# Fitting a helical minibinder to a Roadblock/LAMTOR2 domain

A phenylalanine sits on a helix, with strands and loops nearby, at the site examined here on a Roadblock/LAMTOR2 domain-containing protein from Candidatus Lokiarchaeota. Every structure and binding outcome below is computed from models of the complex, and none is measured.

Target sequence: MEQIKPYFQVSTEINAINLKIQRILDKYMLGVFIARKGGDILYSKQFQSENTININLMSNFISALSMFGEENIGDIKRIFVEGLNITMNIVSKHDLILTILFRPDMTTDFLDEEIHKGLDMFYEEFSAQIENCRTNQAIYQKFDDKMAILIHSYLVRINAL

Starting binder, 74 residues: DEEEELEEKLKALFFLKKIIESFLKALEKKLEKSEGSEEAEKLKRVIAMLRQMLRNVDKKEEELKEAMEEAEEQ

Folding the sequences together gives this model.
């Protein structure tokens, strides 16, 4: 049996949740990025796949998006990337930009609700660090607990688990 | 080893290139609907920035392919 490294480094109490999503996560999702306006990526997770995104290039892409403004990003929130067979969803709130990449066949019922909840939880936990412009990703890695719970809740909600 | 690292970098560039191209297509469609507005000017600036990113990606892709050809000659 092949050993795979966990995508999330979680506390013991949610380890069972982490194991459940670990088995199927790359079937539905490819990655999640949370960045500041301006492109500094604070938190990122890429689920092991052959299509790993370079973080510096993603930062440049998000920087370009930040010129767009929160309302305008909402107008184009989902983009199908035909050549890669993925869907990209982008949401801006609290001067943060969340980008999620997922398989097009993943149902998107309730997805907007979960994304906004995730951004609210991230900002609530790290507002002091965000407002003080702390960009060291190690600061934000403890969000793994909450991200794993959010992803698990969503996958259960859409009957993937 | 060195050739494997170059291949991984090429895959990452290809991935980003397809994302930028898809986003540009959506923005260009949105621009067609936003005549002469402040929003249209913001769209034009973002489109120009993303097109420049594509040119940079294309140039980097060529550099990596040349590096792979040199590694194969050895």

Each round makes substitutions in the baseline, the best binder so far.

Round 1. Glycine goes in place of Ala12 and valine in place of Leu27 on the binder's first helix, with lysine in place of Met49 on its second. The starting design has no reliable pose, so its contacts are unknown. The predicted verdict is a large gain, and the variant becomes the baseline. Val27 rests on target Phe68, Lys49 lies against target Ser63, Ala64 and Met67, and Gly12 grazes the loop at Asn51. Smaller side chains may let the first helix settle, but no single substitution can be credited.

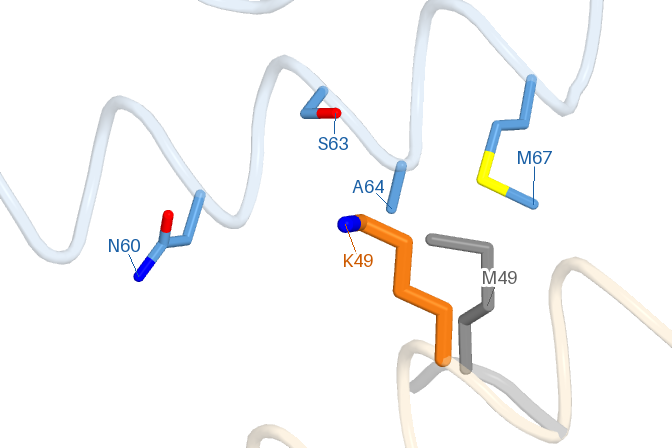
Lysine in place of Met49 near target Ser63, Ala64 and Met67, with the old side chain gray, the new one orange and target residues blue. Only one of the repeated predictions is pictured each time, with dashes for its possible hydrogen bonds; the text counts only contacts that most of the models share.

Round 2. Methionine replaces Lys18, histidine replaces Lys25 and asparagine replaces Val46. The old residues respectively touch target Leu84, form a salt bridge with Glu82, and pack against Met67 and Phe68. The variant is predicted to bind far more weakly than the baseline. No dependable pose remains. Losing the salt bridge or putting an amide on a hydrophobic patch could each contribute.

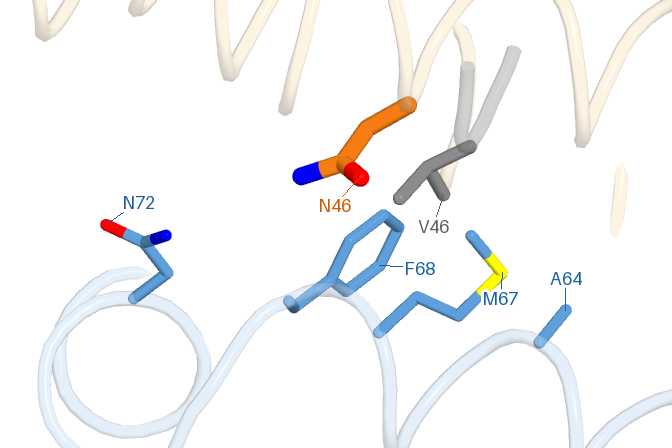
Asparagine in place of Val46, near target Met67 and Phe68.

Round 3. Threonine goes in place of Glu39, a second-helix residue that hydrogen-bonds to target Asn72. With it, the modelled interaction is weaker than the baseline's. Thr39 scarcely reaches Asn72, and binder Lys42 loses its hydrogen bond to the backbone of target Phe68. Threonine is probably too short to maintain this polar edge.

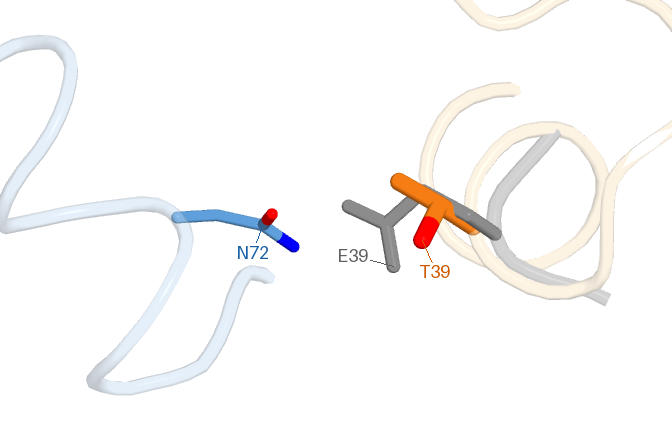
Threonine in place of Glu39, beside target Asn72.

Round 4. Threonine goes in place of Ser22, which lies on the first helix against target Val81. Against the baseline, the computed result is better, and the substitution is kept. Thr22 touches both Ile79 and Val81 of the target, while binder Ile19 gains a contact with Ile86. The added methyl group plausibly suits this hydrophobic strand.

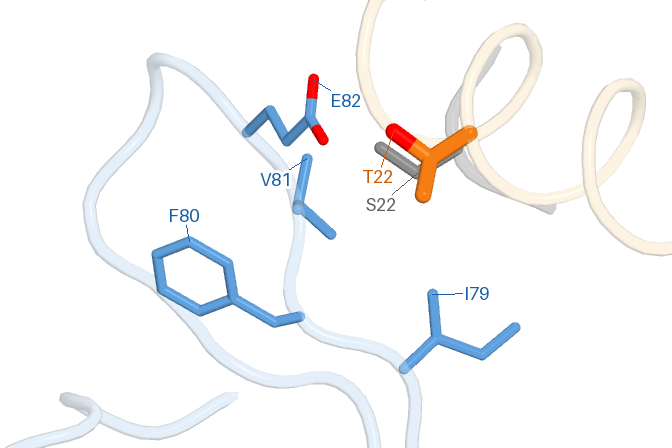
Threonine in place of Ser22, near target Ile79 and Val81.

Round 5. Leucine goes in place of Ile19, which sits among target Phe61, Val81, Ile86, Met88 and Leu101. The prediction is an improvement, and Leu19 joins the baseline. It retains Phe61, Val81 and Leu101 as partners, and binder Leu16 now reaches Phe61. Leucine touches fewer residues, so the benefit may come from its shape, or from its greater ease in a helix.

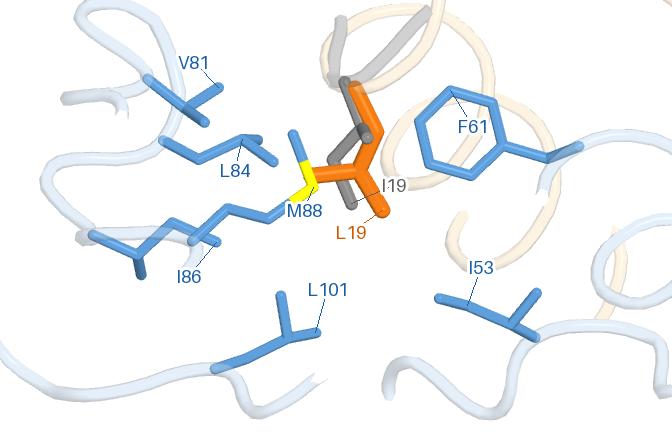
Leucine in place of Ile19, among target Phe61, Val81, Met88 and Leu101.

Round 6. Isoleucine goes in place of Val46, which packs against target Met67 and Phe68. The predicted effect on affinity is a large reduction. Ile46 has the same partners, so the contacts do not explain the loss. There may be no room for an extra carbon.

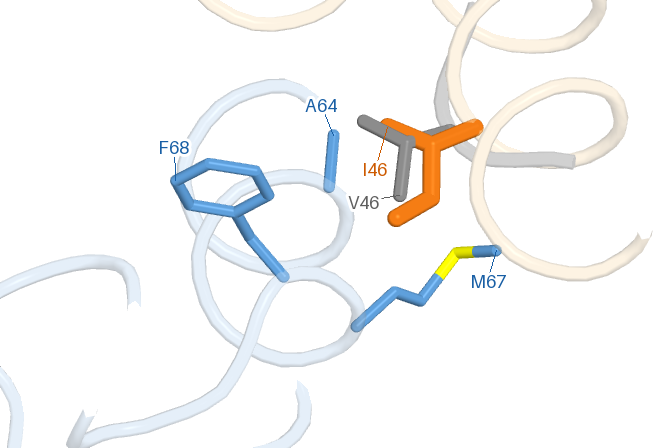
Isoleucine in place of Val46, against target Met67 and Phe68.

Round 7. Phenylalanine replaces Leu13, tyrosine replaces Phe23 and isoleucine replaces Glu39. Leu13 grazes target Leu57, Phe23 nestles among Phe61, Leu65, Phe68 and Ile76, and Glu39 bonds to Asn72. This variant is expected to bind much more weakly than the baseline. Phe13 packs on Leu57 and Tyr23 extends to Ile79, Met88 and Ile90, but the Asn72 bond disappears, and binder Leu16 and Leu19 leave target Phe61. Burying a hydroxyl may be costly, though round 3 makes position 39 a suspect too.

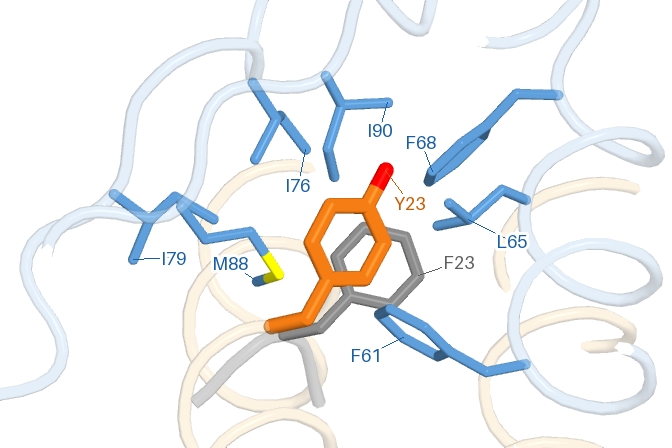
Tyrosine in place of Phe23, among target Phe61, Leu65, Phe68 and Ile76.

Round 8. Tyrosine goes in place of Ile20, a first-helix neighbor of target Phe61. The modelled interaction roughly matches the baseline's, and Ile20 stays. Tyr20 keeps the Phe61 contact and hydrogen-bonds to the backbone of target Leu57. Nearby packing is both gained and lost, perhaps cancelling any benefit.

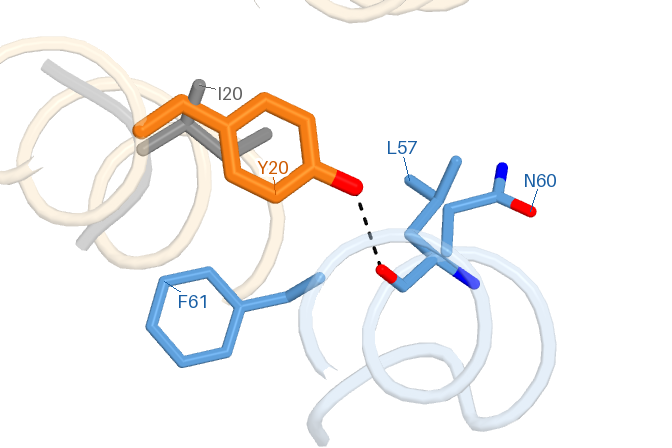
Tyrosine in place of Ile20, near target Leu57 and Phe61.

Round 9. Histidine goes in place of Lys11, which touches Asn51 in a target loop. The two designs are computed to be about equivalent, so the baseline stands. His11 retains that contact and bonds to the backbone of target Glu50. A hydrogen bond in an exposed spot may merely replace one to water.

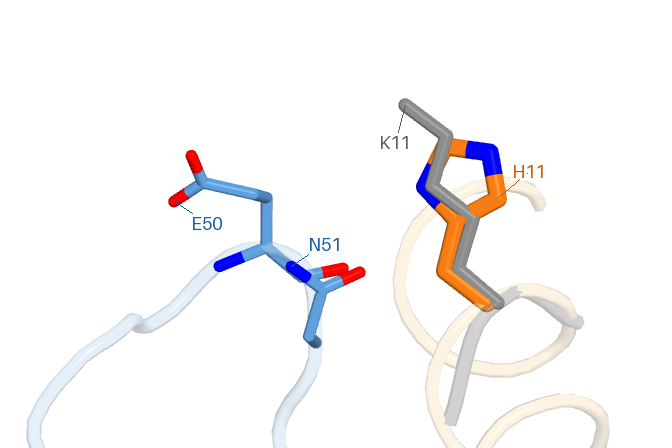
Histidine in place of Lys11, beside target Glu50 and Asn51.

Round 10. Alanine replaces Glu8, arginine replaces Lys11 and methionine replaces Ala26, all on the first helix. Glu8 skims the target loop from Ser49 to Thr52, Lys11 touches Asn51, and Ala26 has no steady partner. The model points to an improvement, and all three are carried forward. Ala8 packs against target Glu50 and makes a backbone-to-backbone hydrogen bond with Thr52. Arg11 bonds to the Glu50 backbone, and Met26 reaches Ile76 and Ile79. Removing a negative charge near Glu50 and covering more hydrophobic surface may both help, but their shares are unknown.

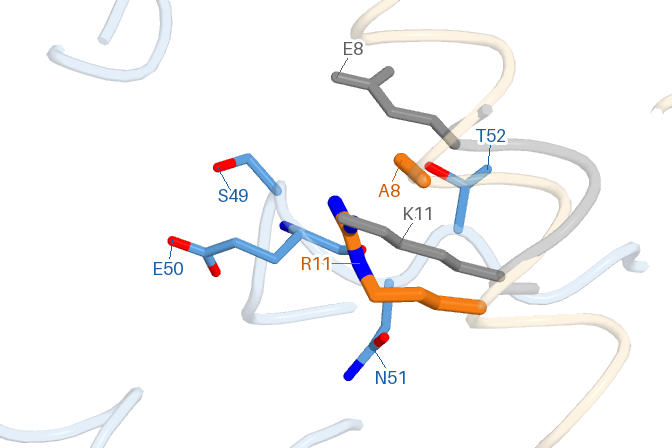
Alanine in place of Glu8 and arginine in place of Lys11, along target Ser49 to Thr52.

Round 11. Tryptophan replaces Arg11, arginine replaces Phe15 and leucine replaces Ile20. Arg11 bonds to target Glu50, Phe15 packs among Ile53, Leu84, Ile86 and Leu101, and Ile20 touches Phe61. Predicted affinity falls sharply. Trp11 rests on Asn51 and Leu20 still meets Phe61. Arg15 bonds to target Gln48 and the Asn51 backbone but loses Ile86 and Leu101, while binder Ala8 loses its bond to Thr52. A charge in this hydrophobic pocket is a plausible cause, though it is not tested alone.

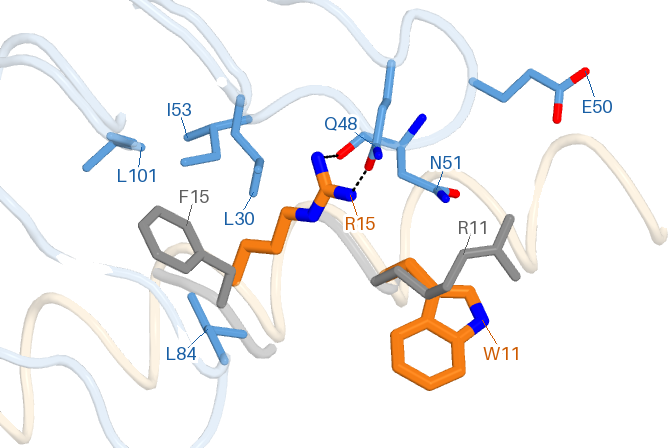
Arginine in place of Phe15 and tryptophan in place of Arg11, near target Glu50, Asn51, Ile53 and Leu84.

Round 12. Lysine replaces Phe23, glutamine replaces Glu39 and tryptophan replaces Arg45. Phe23 now contacts target Phe61, Ala64, Leu65, Phe68 and Ile79, Glu39 bonds to Asn72, and Arg45 brushes Met67. The variant is predicted to bind far less tightly than the baseline. Trp45 packs on Met67, but Gln39 lacks the Asn72 bond. Lys23 keeps only Phe61 and Leu65 and brings its charge near target Lys77, so lost packing and repulsion probably contribute.

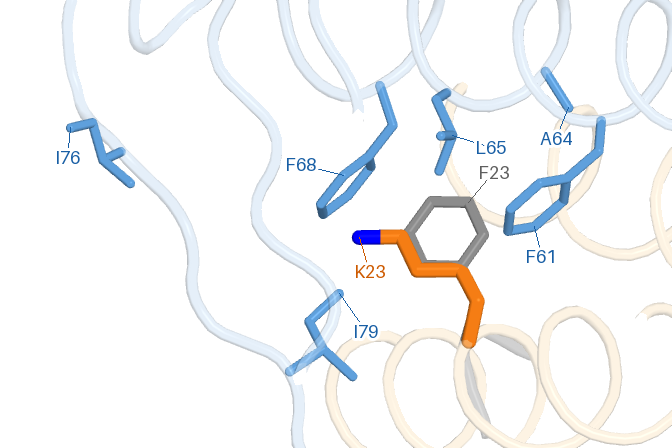
Lysine in place of Phe23, near target Phe61, Leu65 and Phe68.

Round 13. Methionine goes in place of Leu19, which in the current baseline touches target Phe61, Ile79, Val81 and Met88. The resulting interaction is modelled as weaker. Met19 trades Ile79 and Val81 for Met58 and Leu101, and binder Phe23 also loses Ile79. Together with round 5, this suggests that the pocket prefers leucine's particular shape to hydrophobic bulk in general.

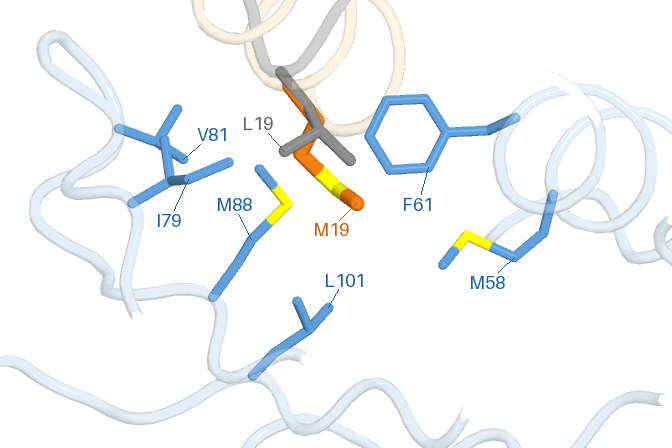
Methionine in place of Leu19, among target Met58, Phe61, Met88 and Leu101.

Round 14. Glutamine goes in place of Met53, which lies on the second helix against target Asn60 and Phe61. The computed result is about level with the baseline, and methionine stays. Gln53 gives up Phe61 but hydrogen-bonds to the Asn60 backbone, apparently an even exchange.

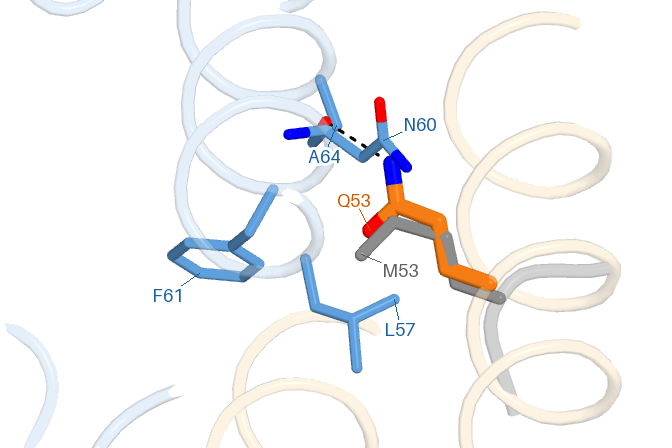
Glutamine in place of Met53, near target Asn60 and Phe61.

Round 15. Glutamine replaces Arg11, histidine replaces Gly12 and tryptophan replaces Met53. Arg11 bonds to target Glu50, Gly12 skims Asn51 and Thr52, and Met53 meets Asn60 and Phe61. The prediction is a severe impairment. The model finds no convincing pose. Histidine may crowd the loop where glycine leaves room, but the other substitutions could also be responsible.

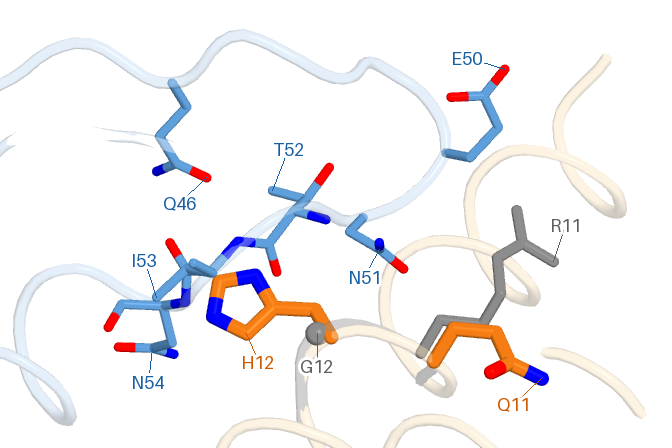
Histidine in place of Gly12 and glutamine in place of Arg11, laid onto the baseline's pose beside target Glu50 to Asn54.

Round 16. On the second helix, isoleucine replaces Arg45, arginine replaces Leu50 and asparagine replaces Val57. Arg45 and Val57 only brush target Met67 and Leu57, respectively, while Leu50 packs against Phe61 and Ala64. The expected effect is a large loss of affinity. Again the pose is uncertain. Placing a charge at the hydrophobic position 50 seems the likeliest cause, although it is not isolated.

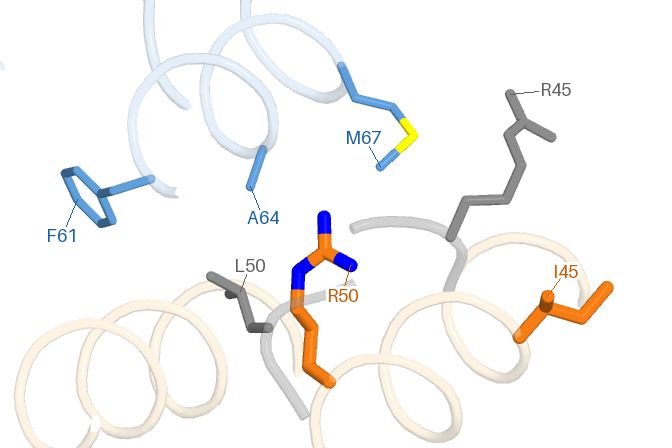
Arginine in place of Leu50 and isoleucine in place of Arg45, near target Phe61, Ala64 and Met67.

Round 17. Leucine goes in place of Phe14, a first-helix residue touching target Leu84. Variant and baseline are predicted to bind about equally, and Phe14 is retained. Leu14 has no steady target partner, which suggests that this contact contributes little.

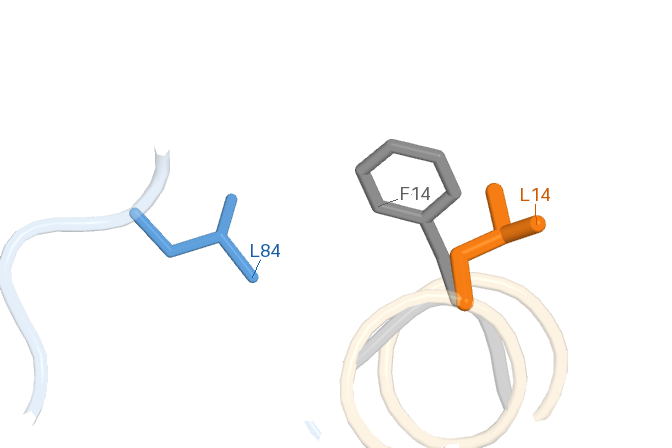
Leucine in place of Phe14, near target Leu84.

The best design is therefore the one from round 10, which also carries the substitutions of rounds 1, 4 and 5. It has a confident modelled interface and is predicted to bind far better than the starting design.

Final binder: DEEEELEAKLRGLFFLKKLIETFLKMVEKKLEKSEGSEEAEKLKRVIAKLRQMLRNVDKKEEELKEAMEEAEEQ

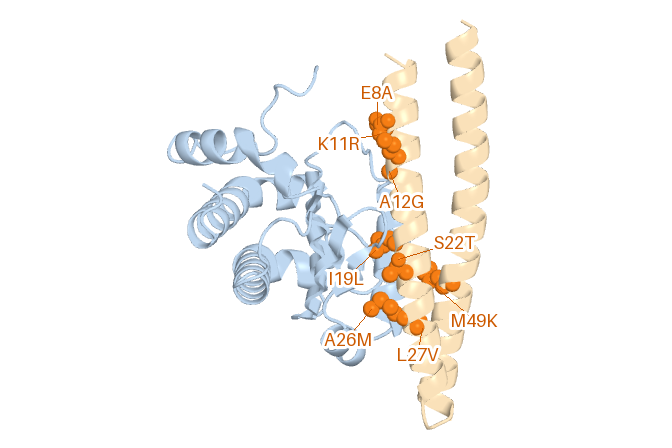
The final complex, with the target pale blue, the binder pale orange and side chains that differ from the start as orange spheres.

The predictions favor a binder that covers the target's hydrophobic surface with closely fitted side chains. On the first helix, Phe15, Leu19 and Phe23 fill the stretch from target Leu84 past Phe61 to Phe68, supported by Thr22, Met26 and Val27. On the second, Val46 and Leu50 cover target Phe61, Ala64, Met67 and Phe68. Shape appears to matter: leucine is preferred at 19, threonine over serine at 22, and valine over isoleucine at 46.

At the edges, the models favor Glu39 bonding to target Asn72. The best design also pairs Lys30 with target Asp75, and sets small residues at 8 and 12, with arginine at 11, against the Glu50 loop. Binder positions 14, 20 and 53 tolerate some change. Charged or polar groups at 15, 23, 46 and 50, and bulk at 12, look best avoided, although that evidence comes from combined substitutions. An added contact or hydrogen bond does not by itself make for better predicted binding.